User: The target is Cytochrome C2 from Alphaproteobacteria.

Target sequence: MAIDRLDAGNKIFSLGVRYNGVVTTAGIVAEDLKADARGQATQILKTIDKVLSHFGTSKGRLLTASLWVSDIRHRAGVNEAWLEWVDQAALPTRATVEAKLADPAMLVEIQVSAAV

Starting nanobody, numbered sequentially: QVQLVETGGGLVQAGGSLRLSCATSGFIFELFALGWYRQAPGKERELVASIRRSGSTKYADSVKGRFTISRDNAKNTISLEMNSLKPDDTAVYYCNILNGFYGPAENWGQGTQVTVSS

Here is the predicted structure of the unmutated complex.
Amino acid sequence: MAIDRLDAGNKIFSLGVRYNGVVTTAGIVAEDLKADARGQATQILKTIDKVLSHFGTSKGRLLTASLWVSDIRHRAGVNEAWLEWVDQAALPTRATVEAKLADPAMLVEIQVSAAV
Amino acid sequence: QVQLVETGGGLVQAGGSLRLSCATSGFIFELFALGWYRQAPGKERELVASIRRSGSTKYADSVKGRFTISRDNAKNTISLEMNSLKPDDTAVYYCNILNGFYGPAENWGQGTQVTVSS
Repeated sequence: MAIDRLDAGNKIFSLGVRYNGVVTTAGIVAEDLKADARGQATQILKTIDKVLSHFGTSKGRLLTASLWVSDIRHRAGVNEAWLEWVDQAALPTRATVEAKLADPAMLVEIQVSAAV
Repeated sequence: QVQLVETGGGLVQAGGSLRLSCATSGFIFELFALGWYRQAPGKERELVASIRRSGSTKYADSVKGRFTISRDNAKNTISLEMNSLKPDDTAVYYCNILNGFYGPAENWGQGTQVTVSS
């Protein structure tokens, strides 16, 4: 089975990888870090849509989602964006944990996988 | 793989203008901020202009008011309009993805030489 990789523009990781009918994204963060947790999550989920679409799949085929929040109190705002975005007929497994992220202004980071 | 191809350089007299172009492939262009860098002999590569996904721009003080960066998401290109060129602008110009917190950009093109004569 060929491995298909979407370049992230660095030498550290891929933005997405497809193997054996599954796409996994990198951990995605928002570009506009001045937004609140809901706004950052909205940006992230739009980027995830584009990565999944590149590999010929969509949020209607999600398998897993991992969410890291800088403070667990941000979970409510992230859930607002998530509920607006997610396909209720195709809910993935999901874990949300608190963690320090790579930049103090990052409030949430999301990684998903999907079937192709 | 990320590919970046710079064109449009050349020899111009001081006070002249050039327009550089950067063709990109191998990544989802619209998801990234991009920039133009330059490197003069014996100096470090420096960022001279950048453009965010939103179209918002930033410029180094040395080029502000003279250079204009733009992006075309339909063609996956960025451009640098350079006006009122000075001998100090002589350098090889490169474009690249601006990706500071995901790590440094490591996929450089050949660049395009700009030489400004007095």

All structures and binding effects discussed here are computed, not measured.

In the first trial, Phe32Asn replaces a CDR1 ring that packs against the target's Ala8. Does it reduce the binder's predicted hold?

Reply: Yes, the predicted hold is reduced, and no reliable binding position emerges. A small polar amide probably cannot replace the ring's broad nonpolar surface. The starting nanobody remains the template, the design to beat.

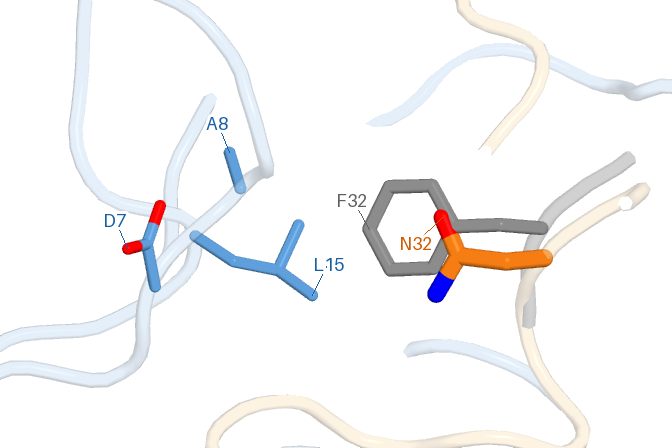
Phe32Asn near target Asp7, Ala8 and Leu15, with the old side chain gray, the new one orange and target residues blue. Here and below, any dashes link polar atoms that lie close in one sampled model; a bond that most other predictions lack is treated as absent in the text.

User: If that same ring beside target Ala8 is replaced through Phe32Glu, which way does predicted binding move?

Reply: Sharply downward, again without a trustworthy placement. Glutamate removes the ring and brings a charge that is probably costly to bury against a nonpolar patch.

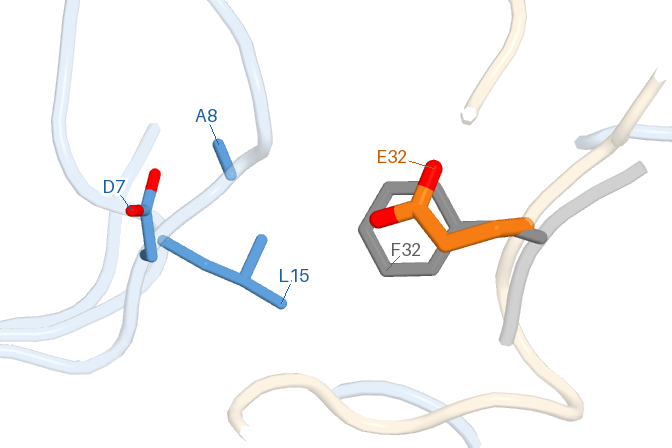
Phe32Glu with target Asp7, Ala8 and Leu15.

User: Gly26 in CDR1 only grazes the target's Asp7. Is Gly26Lys a predicted downgrade from the template?

Reply: Yes, a downgrade, and the modelled complex is uncertain. Lysine could in principle pair with aspartate, but glycine allows backbone angles that other residues resist, and CDR1 may depend on them.

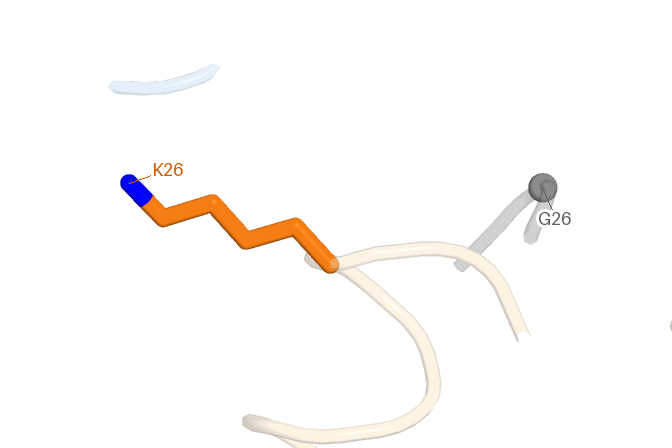
Gly26Lys laid onto the template's pose, with no target residue close enough to draw.

User: Does Gly26Arg, at that same glancing contact with target Asp7, weaken the predicted hold?

Reply: Yes, the predicted hold weakens. The binder's Gln1 gains a backbone hydrogen bond to target Asp7, but the arginine finds no lasting partner. It may sacrifice glycine's flexibility for nothing in return.

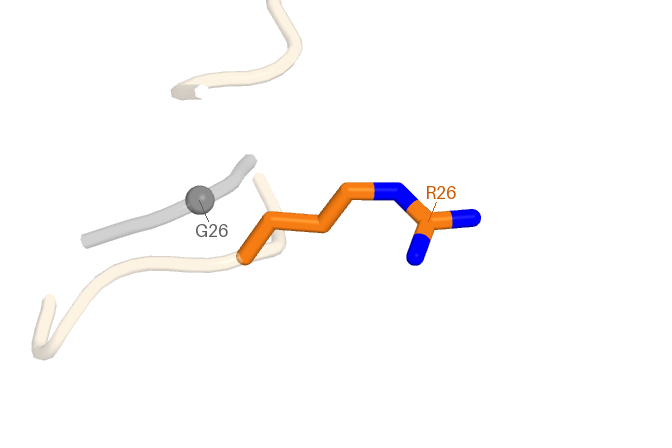
Gly26Arg, with no target residue within drawing range.

User: Gly103 in CDR3 has no steady contact with the target. If the template acquires Gly103Ile, where does predicted binding go?

Reply: Upward, and this becomes the template. Ile103 packs against target Asn10 and Ile12. The binder's Gly100 gains a backbone hydrogen bond to target Asn10, and its Phe101 trades target Met106 for Ala8 and Phe13, while its Arg53 loses a backbone hydrogen bond to target Glu31. The branched hydrocarbon probably covers unused surface and helps settle CDR3.

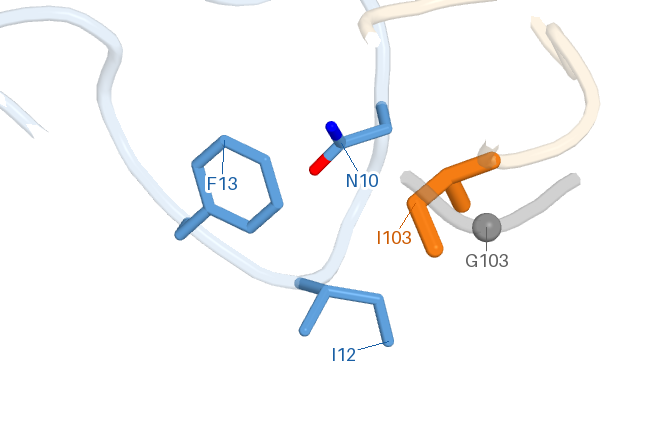
Gly103Ile with target Asn10, Ile12 and Phe13.

User: With Ile103 in place, binder Gly26 still just brushes target Asp7. Is Gly26Lys a predicted downgrade here?

Reply: Yes, a large one, with no dependable arrangement of the two proteins. The CDR3 mutation apparently does nothing to relieve CDR1's preference for glycine.

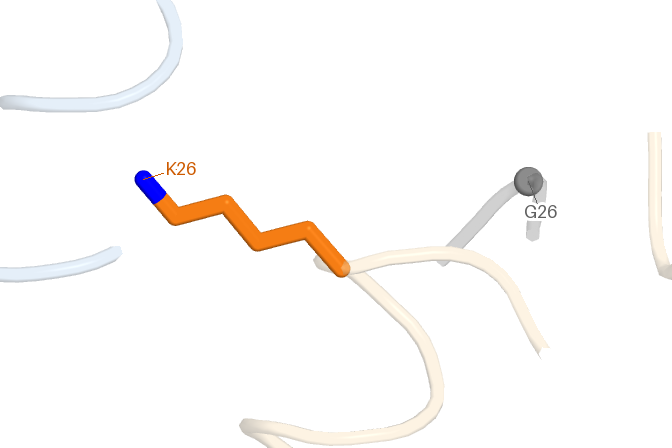
Gly26Lys laid onto the template's pose, with no target residue near enough to show.

User: Gly100 in CDR3 makes a backbone hydrogen bond to target Asn10. Does Gly100Thr loosen the predicted hold?

Reply: Yes, the predicted hold loosens. Thr100 keeps that bond and packs against target Gly9, and binder Arg53 regains its backbone bond to target Glu31. However, binder Ile97 leaves target Gly9, and binder Tyr102 loses a hydrogen bond to the backbone of target Ala30. The branched side chain may displace its neighbours.

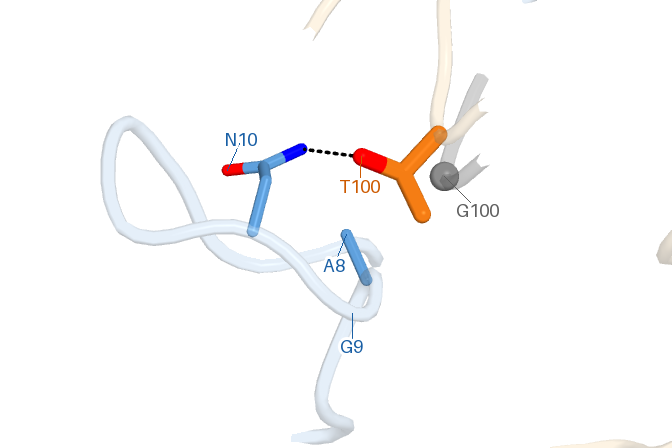
Gly100Thr with target Ala8, Gly9 and Asn10.

User: Glu106 in CDR3 packs against target Lys11 and forms a salt bridge with it. Which way does Glu106Ala move predicted binding?

Reply: Upward, so it joins Ile103 in the template. Ala106 packs against target Gly9 and Asn10 and forms a backbone-to-backbone hydrogen bond with that glycine. A small side chain probably lets the main chains approach, which seems worth more than the salt bridge.

Elsewhere, binder Phe32 reaches target Leu15. At target Glu31, binder Arg52 gains packing and Arg53 swaps its salt bridge for a backbone hydrogen bond. The binder's Ile97 loses its contact with target Gly9, and its Gly100 the bond to target Asn10.

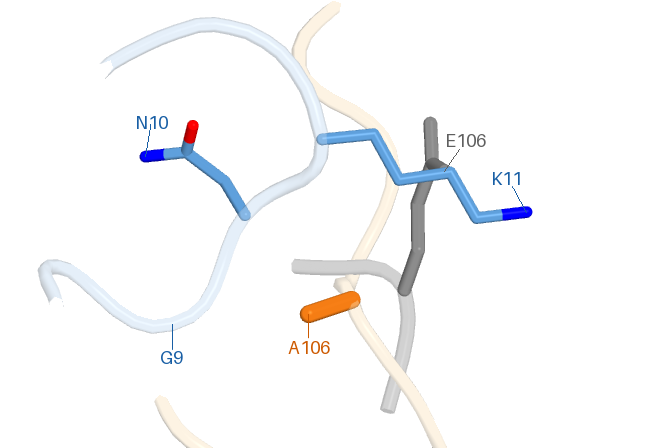
Glu106Ala with target Gly9, Asn10 and Lys11, the old binder laid onto the new pose.

User: Asn99 in CDR3 now lightly touches target Ala8, Gly9 and Asn10. Should Asn99Pro count as a predicted downgrade?

Reply: Yes, a severe one. Pro99 makes no stable target contact, and binder Phe32 loses target Leu15, although binder Arg52 and Arg53 gain salt bridges to target Glu31. Proline restricts the backbone and lacks an amide hydrogen, so it may distort CDR3.

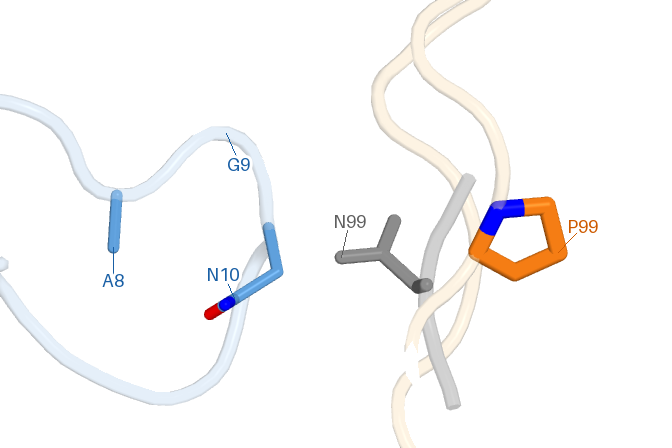
Asn99Pro with target Ala8, Gly9 and Asn10.

User: Tyr102 in CDR3 has no persistent target contact in this template. Does Tyr102Gly reduce the predicted hold?

Reply: Yes, the predicted hold drops greatly. Gly102 has no steady partner either. Binder Phe101 picks up target Asp103, while binder Ala106 stops packing against target Gly9. Direct contacts at position 102 don't explain this; perhaps the tyrosine supports the loop's shape.

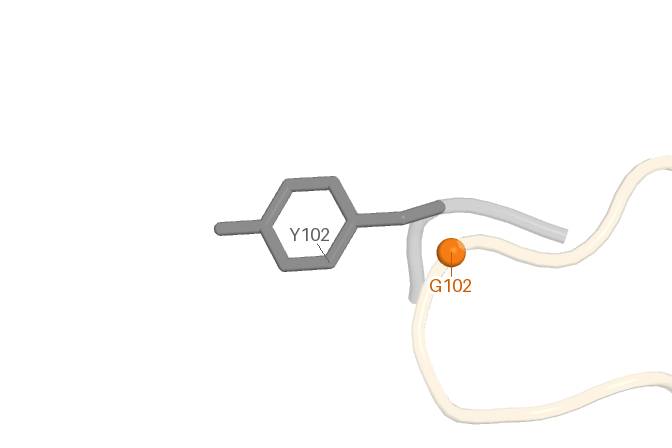
Tyr102Gly, with no target residue close enough to draw.

User: Binder Ala106 lies against target Gly9 and Asn10, bonded backbone to backbone with the glycine. With Ala106Thr, where does predicted binding head?

Reply: Downward. Threonine keeps those contacts and adds hydrogen bonds to the backbones of both target residues, so the contacts don't account for the decline. Since alanine also outperforms glutamate, this spot may simply suit a small side chain.

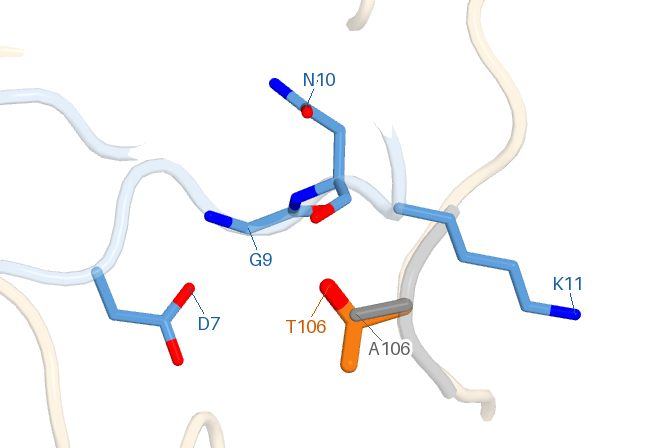
Ala106Thr with target Asp7, Gly9, Asn10 and Lys11.

User: Binder Gly100 no longer has a steady target contact. Is Gly100Ala a predicted downgrade?

Reply: No, it is essentially a lateral move in the predictions, and the template keeps glycine. Ala100 also stays clear of the target. A methyl group seems tolerable where the bulkier threonine, on the previous template, is not.

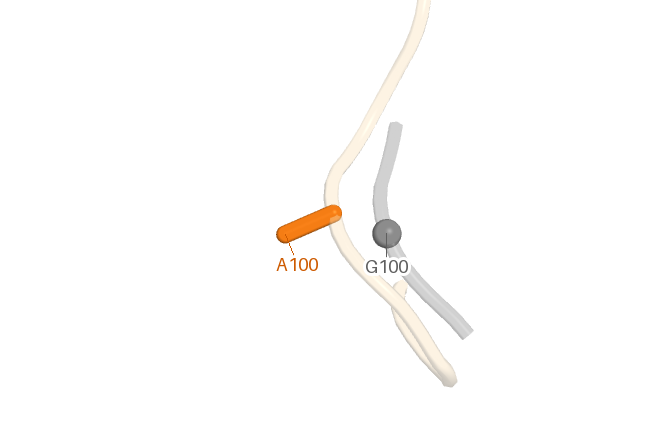
Gly100Ala, with no target residue in drawing range.

User: Binder Phe32 now packs against both Ala8 and Leu15 of the target. Does Phe32Leu weaken the predicted hold?

Reply: Yes, the predicted hold is much weaker, and no credible docking emerges. Leucine is hydrophobic too, so the site probably needs the ring's size and flat shape as well.

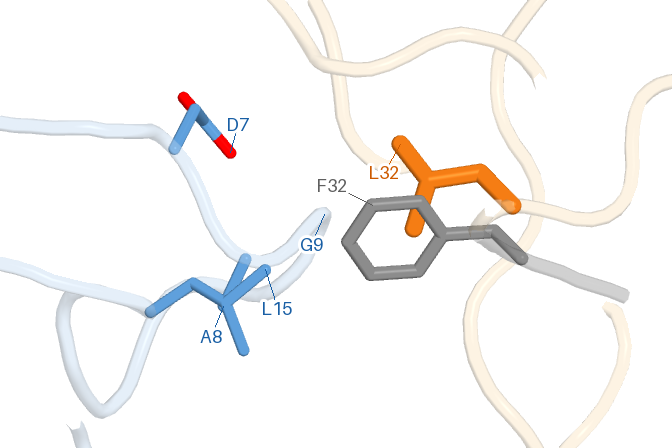
Phe32Leu with target Asp7, Ala8, Gly9 and Leu15.

User: Arg52 in CDR2 rests against target Glu31. If the template acquires Arg52Asn, how does predicted binding move?

Reply: Probably nowhere; it stays about flat, and the template keeps arginine. Asn52 packs against the same glutamate. The arginine forms no salt bridge in this template, which may be why its charge is dispensable.

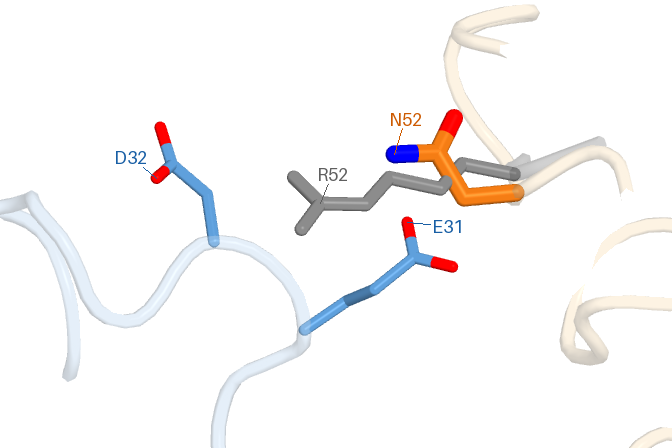
Arg52Asn with target Glu31 and Asp32.

User: Ala105 in CDR3 skims target Gly9, Asn10 and Lys11. Is Ala105Ser a predicted downgrade?

Reply: Yes, a large one, leaving the binder's placement uncertain. Such light contacts don't explain it. The added hydroxyl might lack a partner, or disturb the stretch where the binder's backbone meets the target's.

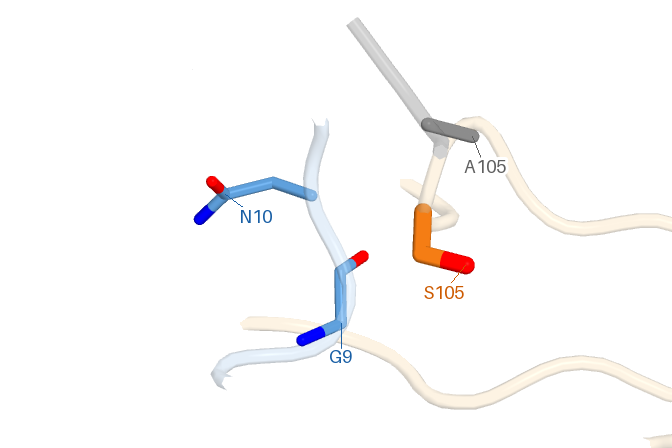
Ala105Ser with target Gly9 and Asn10.

User: Phe32Tyr adds a hydroxyl to the binder ring lying against target Ala8 and Leu15. Does it reduce the predicted hold?

Reply: Yes, the predicted hold falls steeply. Tyr32 still packs against target Ala8 and hydrogen-bonds to the backbones of target Asp7 and Ala8, but loses Leu15. Binder Arg53 gains a salt bridge to target Glu31, and binder Phe101 meets target Phe13. Meanwhile, binder Pro104 loses its backbone bond to target Lys11 and its packing against Lys11 and Ile12. Accommodating the hydroxyl may shift the binder enough to pull CDR3 out of place.

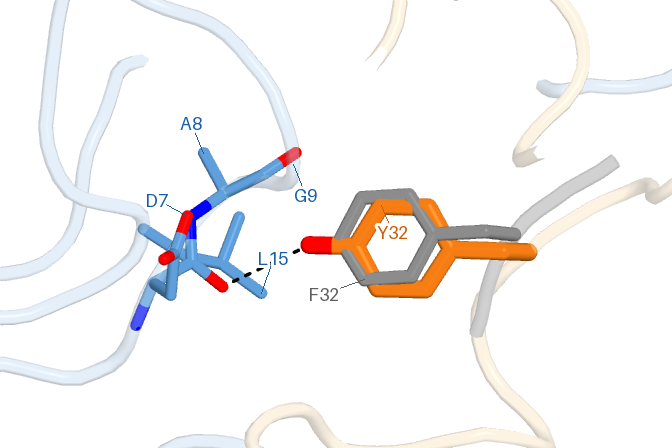
Phe32Tyr with target Asp7, Ala8, Gly9 and Leu15.

User: Ala33 in CDR1 makes only marginal contact with target Glu31. Which direction does Ala33Phe take predicted binding?

Reply: Far downward, with no reliable bound position. A large ring may crowd the neighbouring binder loops or the target's glutamate, whose charge is a poor match for it.

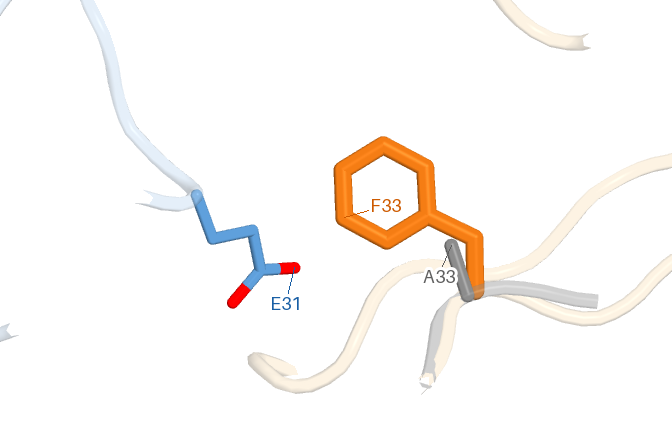
Ala33Phe with target Glu31.

User: Binder Gly26 still only grazes target Asp7. Is Gly26Tyr a predicted downgrade?

Reply: Yes, a major one, and the modelled complex is doubtful. An aromatic side chain now joins two positive ones in faring poorly, which suggests a need for glycine's size or backbone freedom.

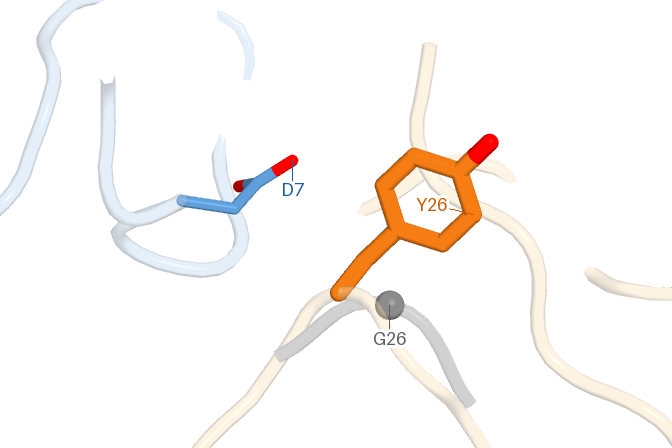
Gly26Tyr with target Asp7.

User: Which design comes out best overall?

Reply: The one carrying Gly103Ile+Glu106Ala. It is predicted to bind far better than the starting nanobody, with moderate confidence in the modelled interface.

Its sequence: QVQLVETGGGLVQAGGSLRLSCATSGFIFELFALGWYRQAPGKERELVASIRRSGSTKYADSVKGRFTISRDNAKNTISLEMNSLKPDDTAVYYCNILNGFYIPAANWGQGTQVTVSS

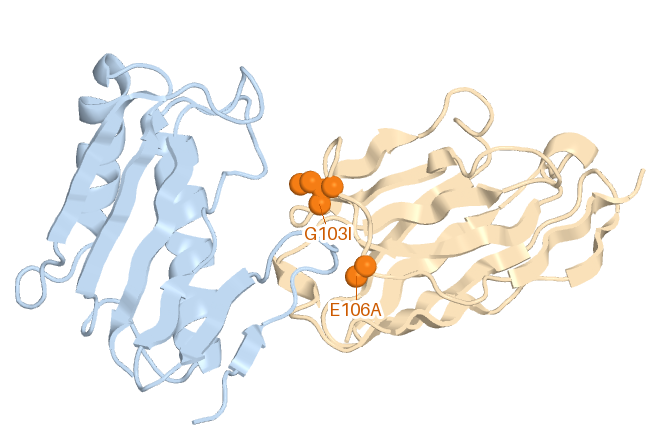
The final complex, with the target pale blue, the binder pale orange and side chains that differ from the start as orange spheres.

User: What does this target want from a binder?

Reply: The predictions favor a close fit along the target's loop from Asp7 to Ile12. In CDR3, they favor hydrophobic isoleucine at 103, against target Asn10, and small alanine at 106, whose backbone pairs with target Gly9. Between them, binder Pro104 packs against target Lys11 and Ile12 and bonds to the lysine's backbone. In CDR1, phenylalanine at 32 covers target Ala8 and Leu15 and outperforms every replacement tried.

Other modelled contacts are not tested by mutation. The binder's Gln1 and Val2 meet target Asp7, its Ile28 packs against target Leu6 and His54, and its Leu31 against target Thr47 and Lys50. Its Glu30 forms a salt bridge with that lysine, and its Arg53 hydrogen-bonds to target Glu31 and Thr47.

The predictions also favor keeping the binder's Gly26, Ala33, Asn99, Tyr102 and Ala105, although they touch the target little or not at all. Position 52 accepts asparagine, and 100 accepts alanine. They disfavor bulk at 26 and 33, proline at 99, threonine at 100, glycine at 102 and added hydroxyls at 32, 105 and 106. Here, an extra hydrogen bond or salt bridge appears to count for less than snug packing and well-placed loops.